The starting design is an 81-residue minibinder that rests its second and third helices, and the loop between them, against a bacterial ABC transporter permease, or possibly one domain of it. All structures and binding effects described here come from computation, not measurement.

Target sequence: MYKIDPAKTELAEEFKANPFGPHSAELQKVLNVMRWEPMEGKHVLVNTVPHKEWCLAQLPGKRGVPVTLHEDVKFTDLGEAEWHIFKIRWKKHTGVELEG

Starting design: QTETERLYEKVERIIRLLEQLIERLAAEGEIDPEERGNMENHVEMVKVLAETFQPEQIIYIILREAPHPEMLRTIEEILAQ

Here is the predicted structure of the unmutated complex.
Amino acid sequence: MYKIDPAKTELAEEFKANPFGPHSAELQKVLNVMRWEPMEGKHVLVNTVPHKEWCLAQLPGKRGVPVTLHEDVKFTDLGEAEWHIFKIRWKKHTGVELEG
Amino acid sequence: QTETERLYEKVERIIRLLEQLIERLAAEGEIDPEERGNMENHVEMVKVLAETFQPEQIIYIILREAPHPEMLRTIEEILAQ
Repeated sequence: MYKIDPAKTELAEEFKANPFGPHSAELQKVLNVMRWEPMEGKHVLVNTVPHKEWCLAQLPGKRGVPVTLHEDVKFTDLGEAEWHIFKIRWKKHTGVELEG
Repeated sequence: QTETERLYEKVERIIRLLEQLIERLAAEGEIDPEERGNMENHVEMVKVLAETFQPEQIIYIILREAPHPEMLRTIEEILAQ
């Protein structure tokens, strides 16, 4: 499995500048690893107001258990929302916090 | 039929057709066990989200988190219908 190199912050800068792609080959590997995270506790976006508002959520790992909504973490810009999740996942995989 | 009901039927079709896609690609040797496992996890995520949320709330996640190009293409085709 590809390992995310915390020193390669230019990949995070690429994502922040262009969260929806197209992406360089190496950034695509980063994103694939992040998408392959286990379902339990996985951070995702739920569309709380159609086309206007997205809320950070965490999956429970099994059916029948409520999804956790972080009601205090909402976005009106999908790019901003994607960057937020990217930073969480980067820290989870590397132990290093990204700024911004 | 409302847009919500139409989307609900599409999400059910997404689940069913993605399961068939995964089985076919595995049987044809087109995906390895790691790829298969990640694709199956995505289908489980869709099922979990569909139990809790209206389809309009989860369509973006279903598309965005797809771990394989063939899954993304299949989801896009269903949603376009």

On binder helix 2, Met45, Val48 and Leu49 cover a patch formed by target Met39, Leu59 and Pro60, while Glu51 pairs with target Arg63. The binder's loop sets Phe53 against target Val46, Val67 and Leu69. From helix 3, Tyr60 lies against target Trp54 and Leu78, Arg64 forms a salt bridge with target Glu82, and Glu65 pairs with target Lys42 and Arg89. Each variant is built on the incumbent, the best design so far.

With T52Q adopted, the target is predicted to be held more tightly. Thr52, at the end of binder helix 2, only grazes target Val67. The longer glutamine lies against target Pro66 and Val67 and hydrogen-bonds to the backbone of Val65 and Val67, so its advantage probably comes from reaching main-chain groups that threonine cannot. This variant becomes the incumbent.

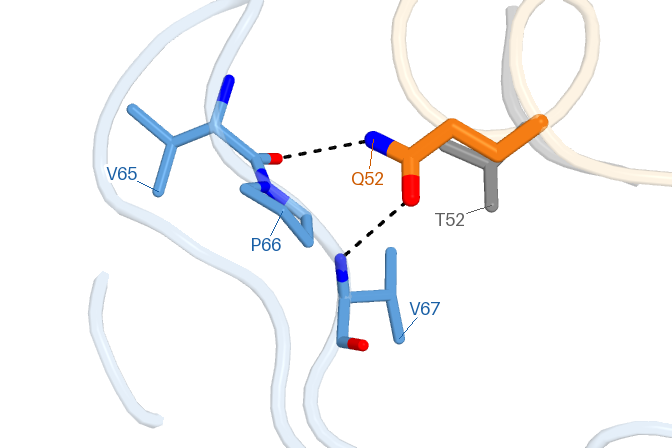
T52Q beside target Val65, Pro66 and Val67, with the old side chain in gray, the new one in orange and target residues in blue. In every panel, a dashed line is a polar contact in that particular model; the text follows the consensus of the predictions, so the two can differ.

Grafting N41V onto the incumbent leaves its modelled grip about the same. On helix 2, valine turns a marginal contact with target Met39 into proper packing, but other contacts lapse, including that of binder Ile61 with target Val46. Gain and loss may cancel, and Asn41 stays.

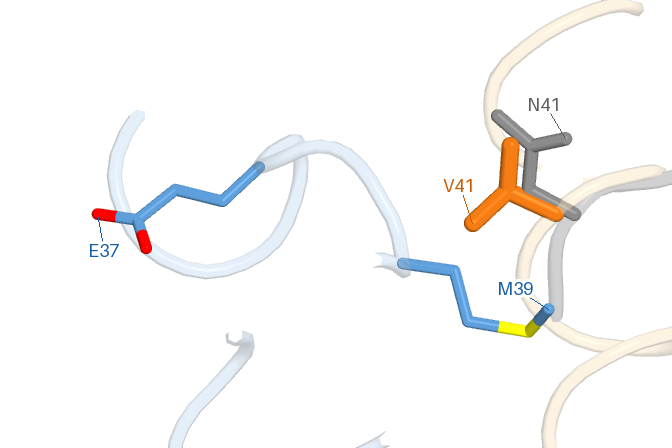
N41V with target Glu37 and Met39.

If F53V is applied, binding is expected to fall sharply. The binder's loop phenylalanine spans target Val46, Val67 and Leu69, whereas valine makes no lasting contact with the target. Although hydrophobic, it appears too short to reach this patch, and the change is dropped.

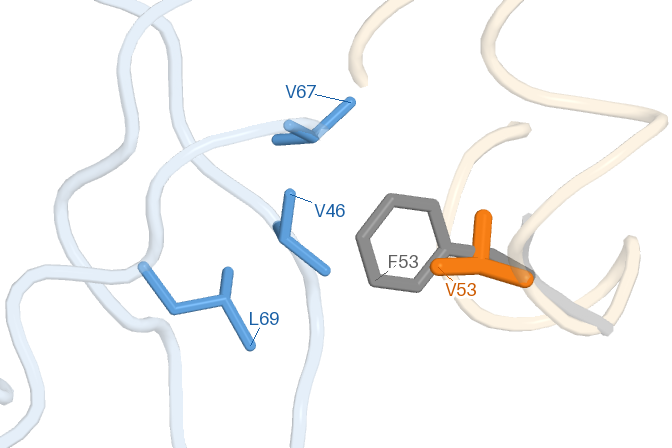
F53V with target Val46, Val67 and Leu69.

M45F seems to hurt predicted binding. Either side chain on helix 2 meets target Leu59, but with phenylalanine the neighbouring binder Glu44 loses touch with target Met39 and Arg63. A rigid ring may fit here less easily than flexible methionine, which is retained.

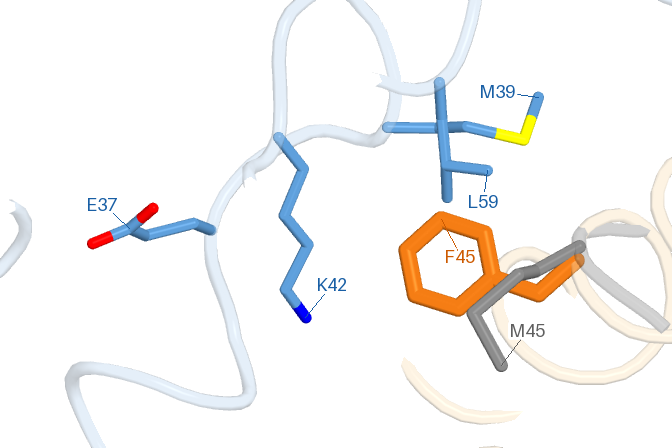
M45F with target Glu37, Met39, Lys42 and Leu59.

Versus the incumbent, A66D is computed to bind about equally well. In the loop after helix 3, alanine and aspartate both merely brush target Arg35, so the new charge yields no salt bridge. The backbone hydrogen bond from binder Pro67 to target Trp36 also disappears. Ala66 stays.

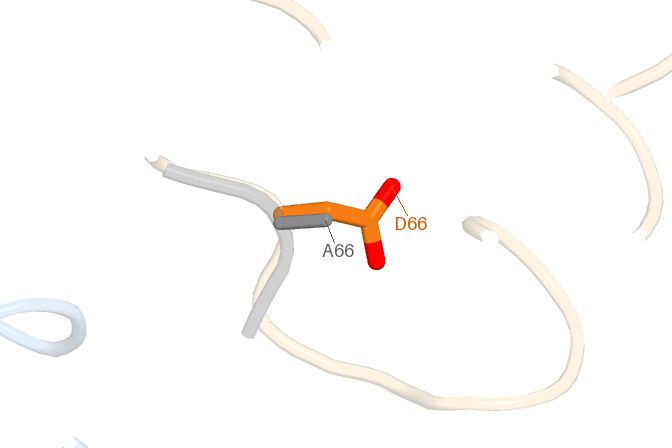
A66D, with no target residue near enough to be drawn.

The predicted outcome of Q52N/Q57K is a complex of much the same stability. The shorter Asn52 still bonds to the backbone of target Val67 but gives up Val65 and Pro66, while binder Glu51 gains a bond to the backbone of target Gly64. On helix 3, Lys57 keeps the main-chain pairing with target Asn47, loses a further bond to that residue and adds contact with target Thr48. These exchanges may balance, and neither change is kept.

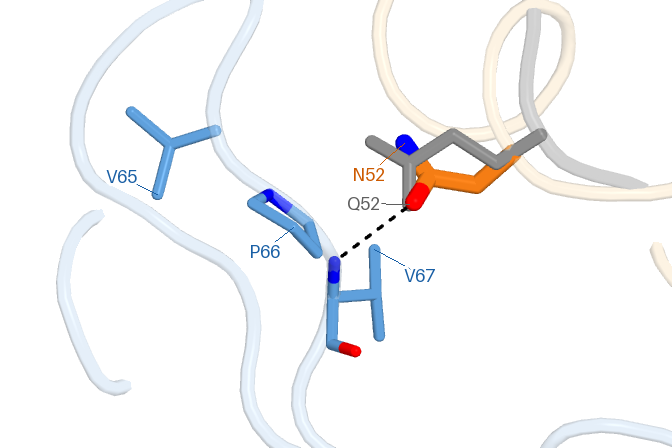
Q52N with target Val65, Pro66 and Val67.

Should F53W be adopted, the target is predicted to be held far more weakly. Tryptophan touches target Val46, Val67 and Leu69 just as phenylalanine does, so the contacts do not explain the size of the loss. The larger ring may sit awkwardly on this patch. Phe53 remains.

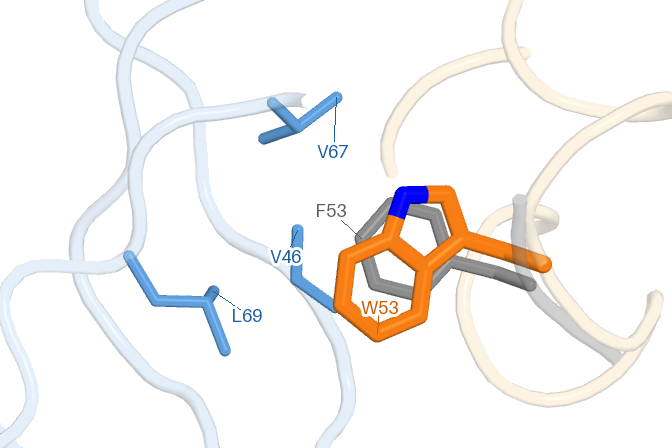
F53W with target Val46, Val67 and Leu69.

Grafting D32S/N38H onto the incumbent improves its computed grip. Binder position 32, in a loop, has no persistent target contact as either residue. On helix 2, His38 lies against target Trp36 as asparagine did, and elsewhere binder Met45 gains contact with target Met39 and binder Tyr60 with target Leu45. A larger side chain may cover the tryptophan better, but neither change is tested alone, so neither can take the credit. Both are carried forward.

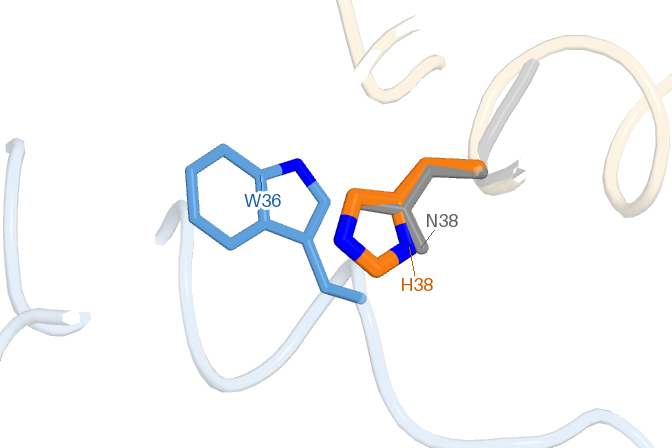
N38H with target Trp36.

If Q57S/I61L is applied to helix 3, predicted binding stays roughly flat. Ser57 preserves the hydrogen bonding to target Asn47 without glutamine's packing. Leu61 touches only target Val44, where isoleucine also reaches target Leu45 and Val46. The lost packing thus seems to contribute little overall, and the incumbent stands.

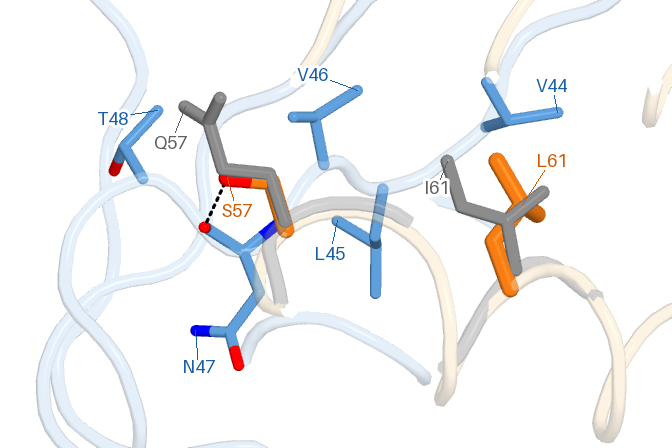
Q57S/I61L with target Val44, Leu45, Val46, Asn47 and Thr48.

E56T seems to matter little for modelled binding. Glutamate and threonine alike only skim target Asn47 from helix 3, as befits a position at the rim of the interface. A few contacts shift elsewhere without evident benefit, and Glu56 is retained.

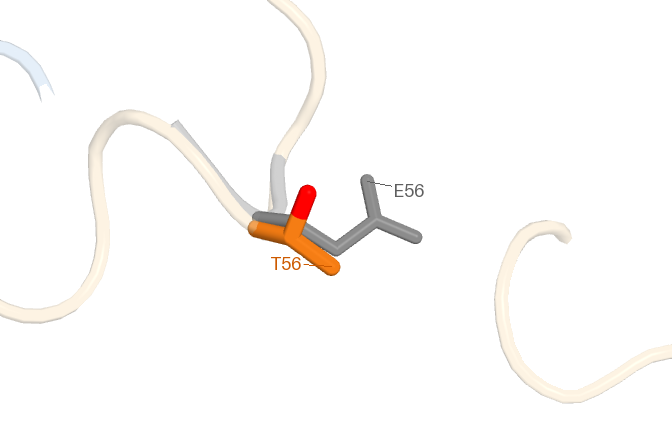
E56T, with no target residue close enough to be shown.

Compared with the incumbent, Q52V is predicted to bind far worse. Valine has no side-chain group that can replace glutamine's hydrogen bonds to the backbone of target Val65 and Val67, and it loses the contact with target Pro66 too. This supports the view that the position needs polarity and reach. Gln52 stays.

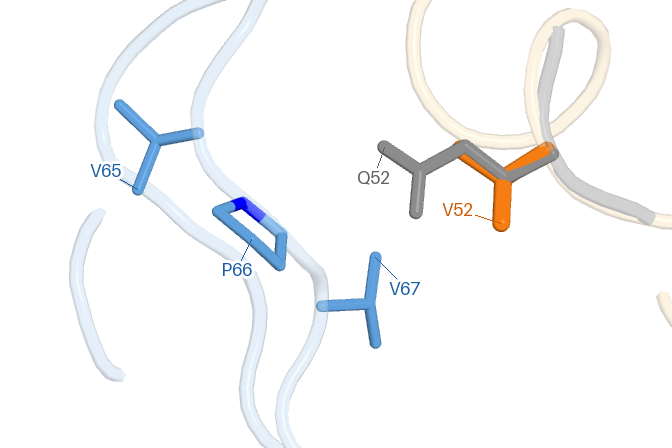
Q52V with target Val65, Pro66 and Val67.

The computed outcome of I61A is a more stable complex. Isoleucine rests on target Val44, Leu45 and Val46, a strand that alanine scarcely reaches. However, binder Glu56 now meets target Pro50, and binder Gln57 gains a hydrogen bond to the backbone of target Asn47. Removing bulk may let helix 3 settle better, which would also fit the lack of gain in the variant with equally large leucine. This variant becomes the incumbent.

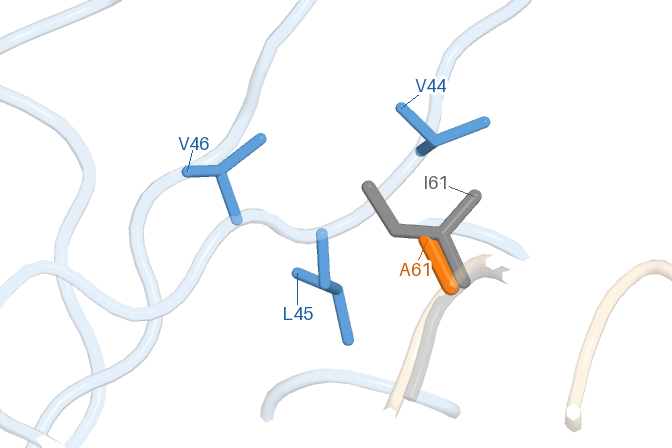
I61A with target Val44, Leu45 and Val46.

With Q57A in place, the target is expected to be held about as tightly. Alanine gives up glutamine's side-chain contacts with target Asn47 but keeps the backbone-to-backbone bond, as lysine and serine do. The main chain therefore appears to matter more here than the side chain. The change is not taken up.

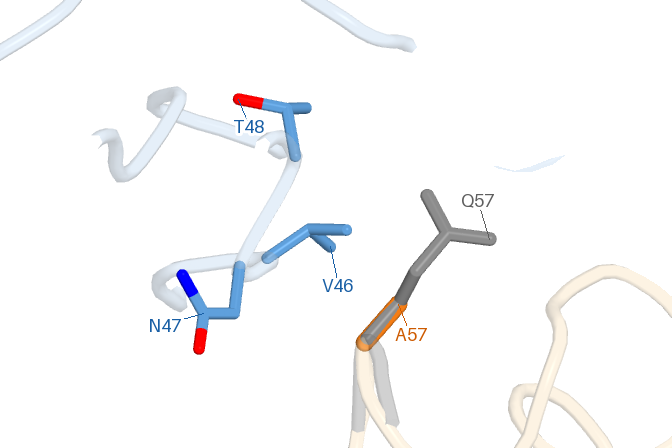
Q57A with target Val46, Asn47 and Thr48.

Adding F53L/Q57A to the incumbent leaves its predicted grip essentially unchanged. Leu53 holds on to target Val46 but not Val67 or Leu69, and Ala57 again keeps the main-chain bond to target Asn47. Since Q57A alone is about neutral, leucine seems an adequate substitute for phenylalanine, perhaps because both fall between valine and tryptophan in size. The incumbent stands.

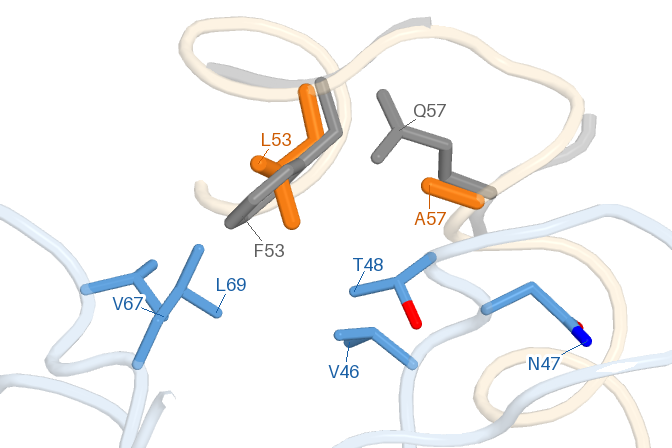
F53L/Q57A with target Val46, Asn47, Thr48, Val67 and Leu69.

If R64K is applied, computed binding stays about level. On helix 3, lysine keeps the salt bridge to target Glu82 but loses arginine's contact with target Phe20 and its bond to the backbone of target Pro19. Both side chains sit near the like charge of target Arg35, and lysine also approaches target Arg89. The shared salt bridge may be what counts most. Arg64 remains.

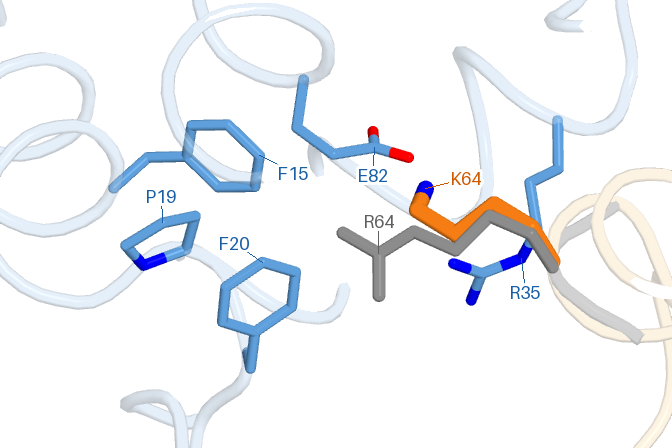
R64K with target Phe15, Pro19, Phe20, Arg35 and Glu82.

H38R/K47R seems to make little difference to predicted binding. On helix 2, Arg38 takes over histidine's contact with target Trp36, and Arg47, like lysine, lies against target Arg63 despite their like charges. Both changes preserve the existing interactions, and neither is carried forward.

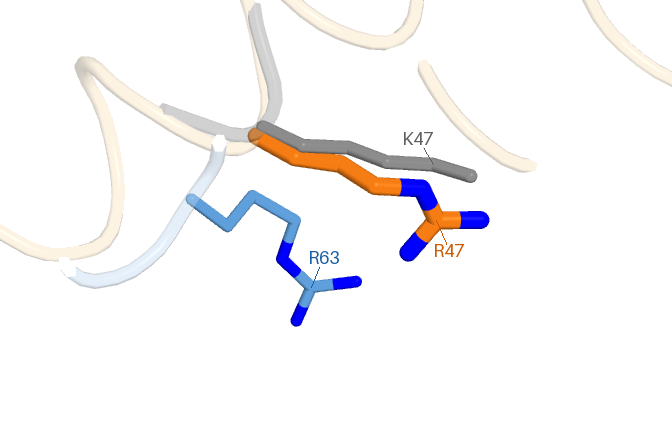
K47R with target Arg63.

The best design overall is D32S/N38H/T52Q/I61A. It is predicted to bind far better than the starting design, and its interface is modelled with confidence.

Final design: QTETERLYEKVERIIRLLEQLIERLAAEGEISPEERGHMENHVEMVKVLAEQFQPEQIIYAILREAPHPEMLRTIEEILAQ

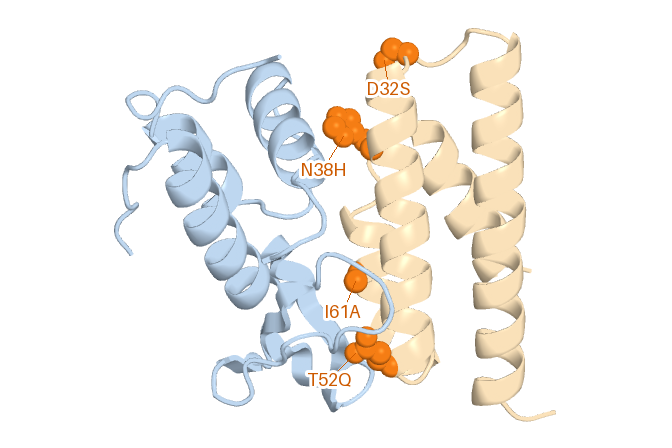
The whole final complex, with the target in pale blue, the binder in pale orange and the side chains that differ from the start as orange spheres.

Against this target, the predictions favor an amide at binder position 52 that reaches the backbone around target Val67, and a mid-sized hydrophobic side chain at 53. Glutamine and phenylalanine fill these roles, with asparagine and leucine tolerated in paired changes. They also favor small alanine at 61, flexible methionine at 45, and Ser32 together with His38, which faces target Trp36. Position 57 accepts varied side chains while its backbone pairs with target Asn47, and 64 accepts arginine or lysine opposite target Glu82. Binder Val48, Leu49 and Tyr60 supply further packing, and Glu51 and Glu65 supply salt bridges, though no variant tests them. The predictions argue against phenylalanine at 45 and, most strongly, against valine at 52 and valine or tryptophan at 53.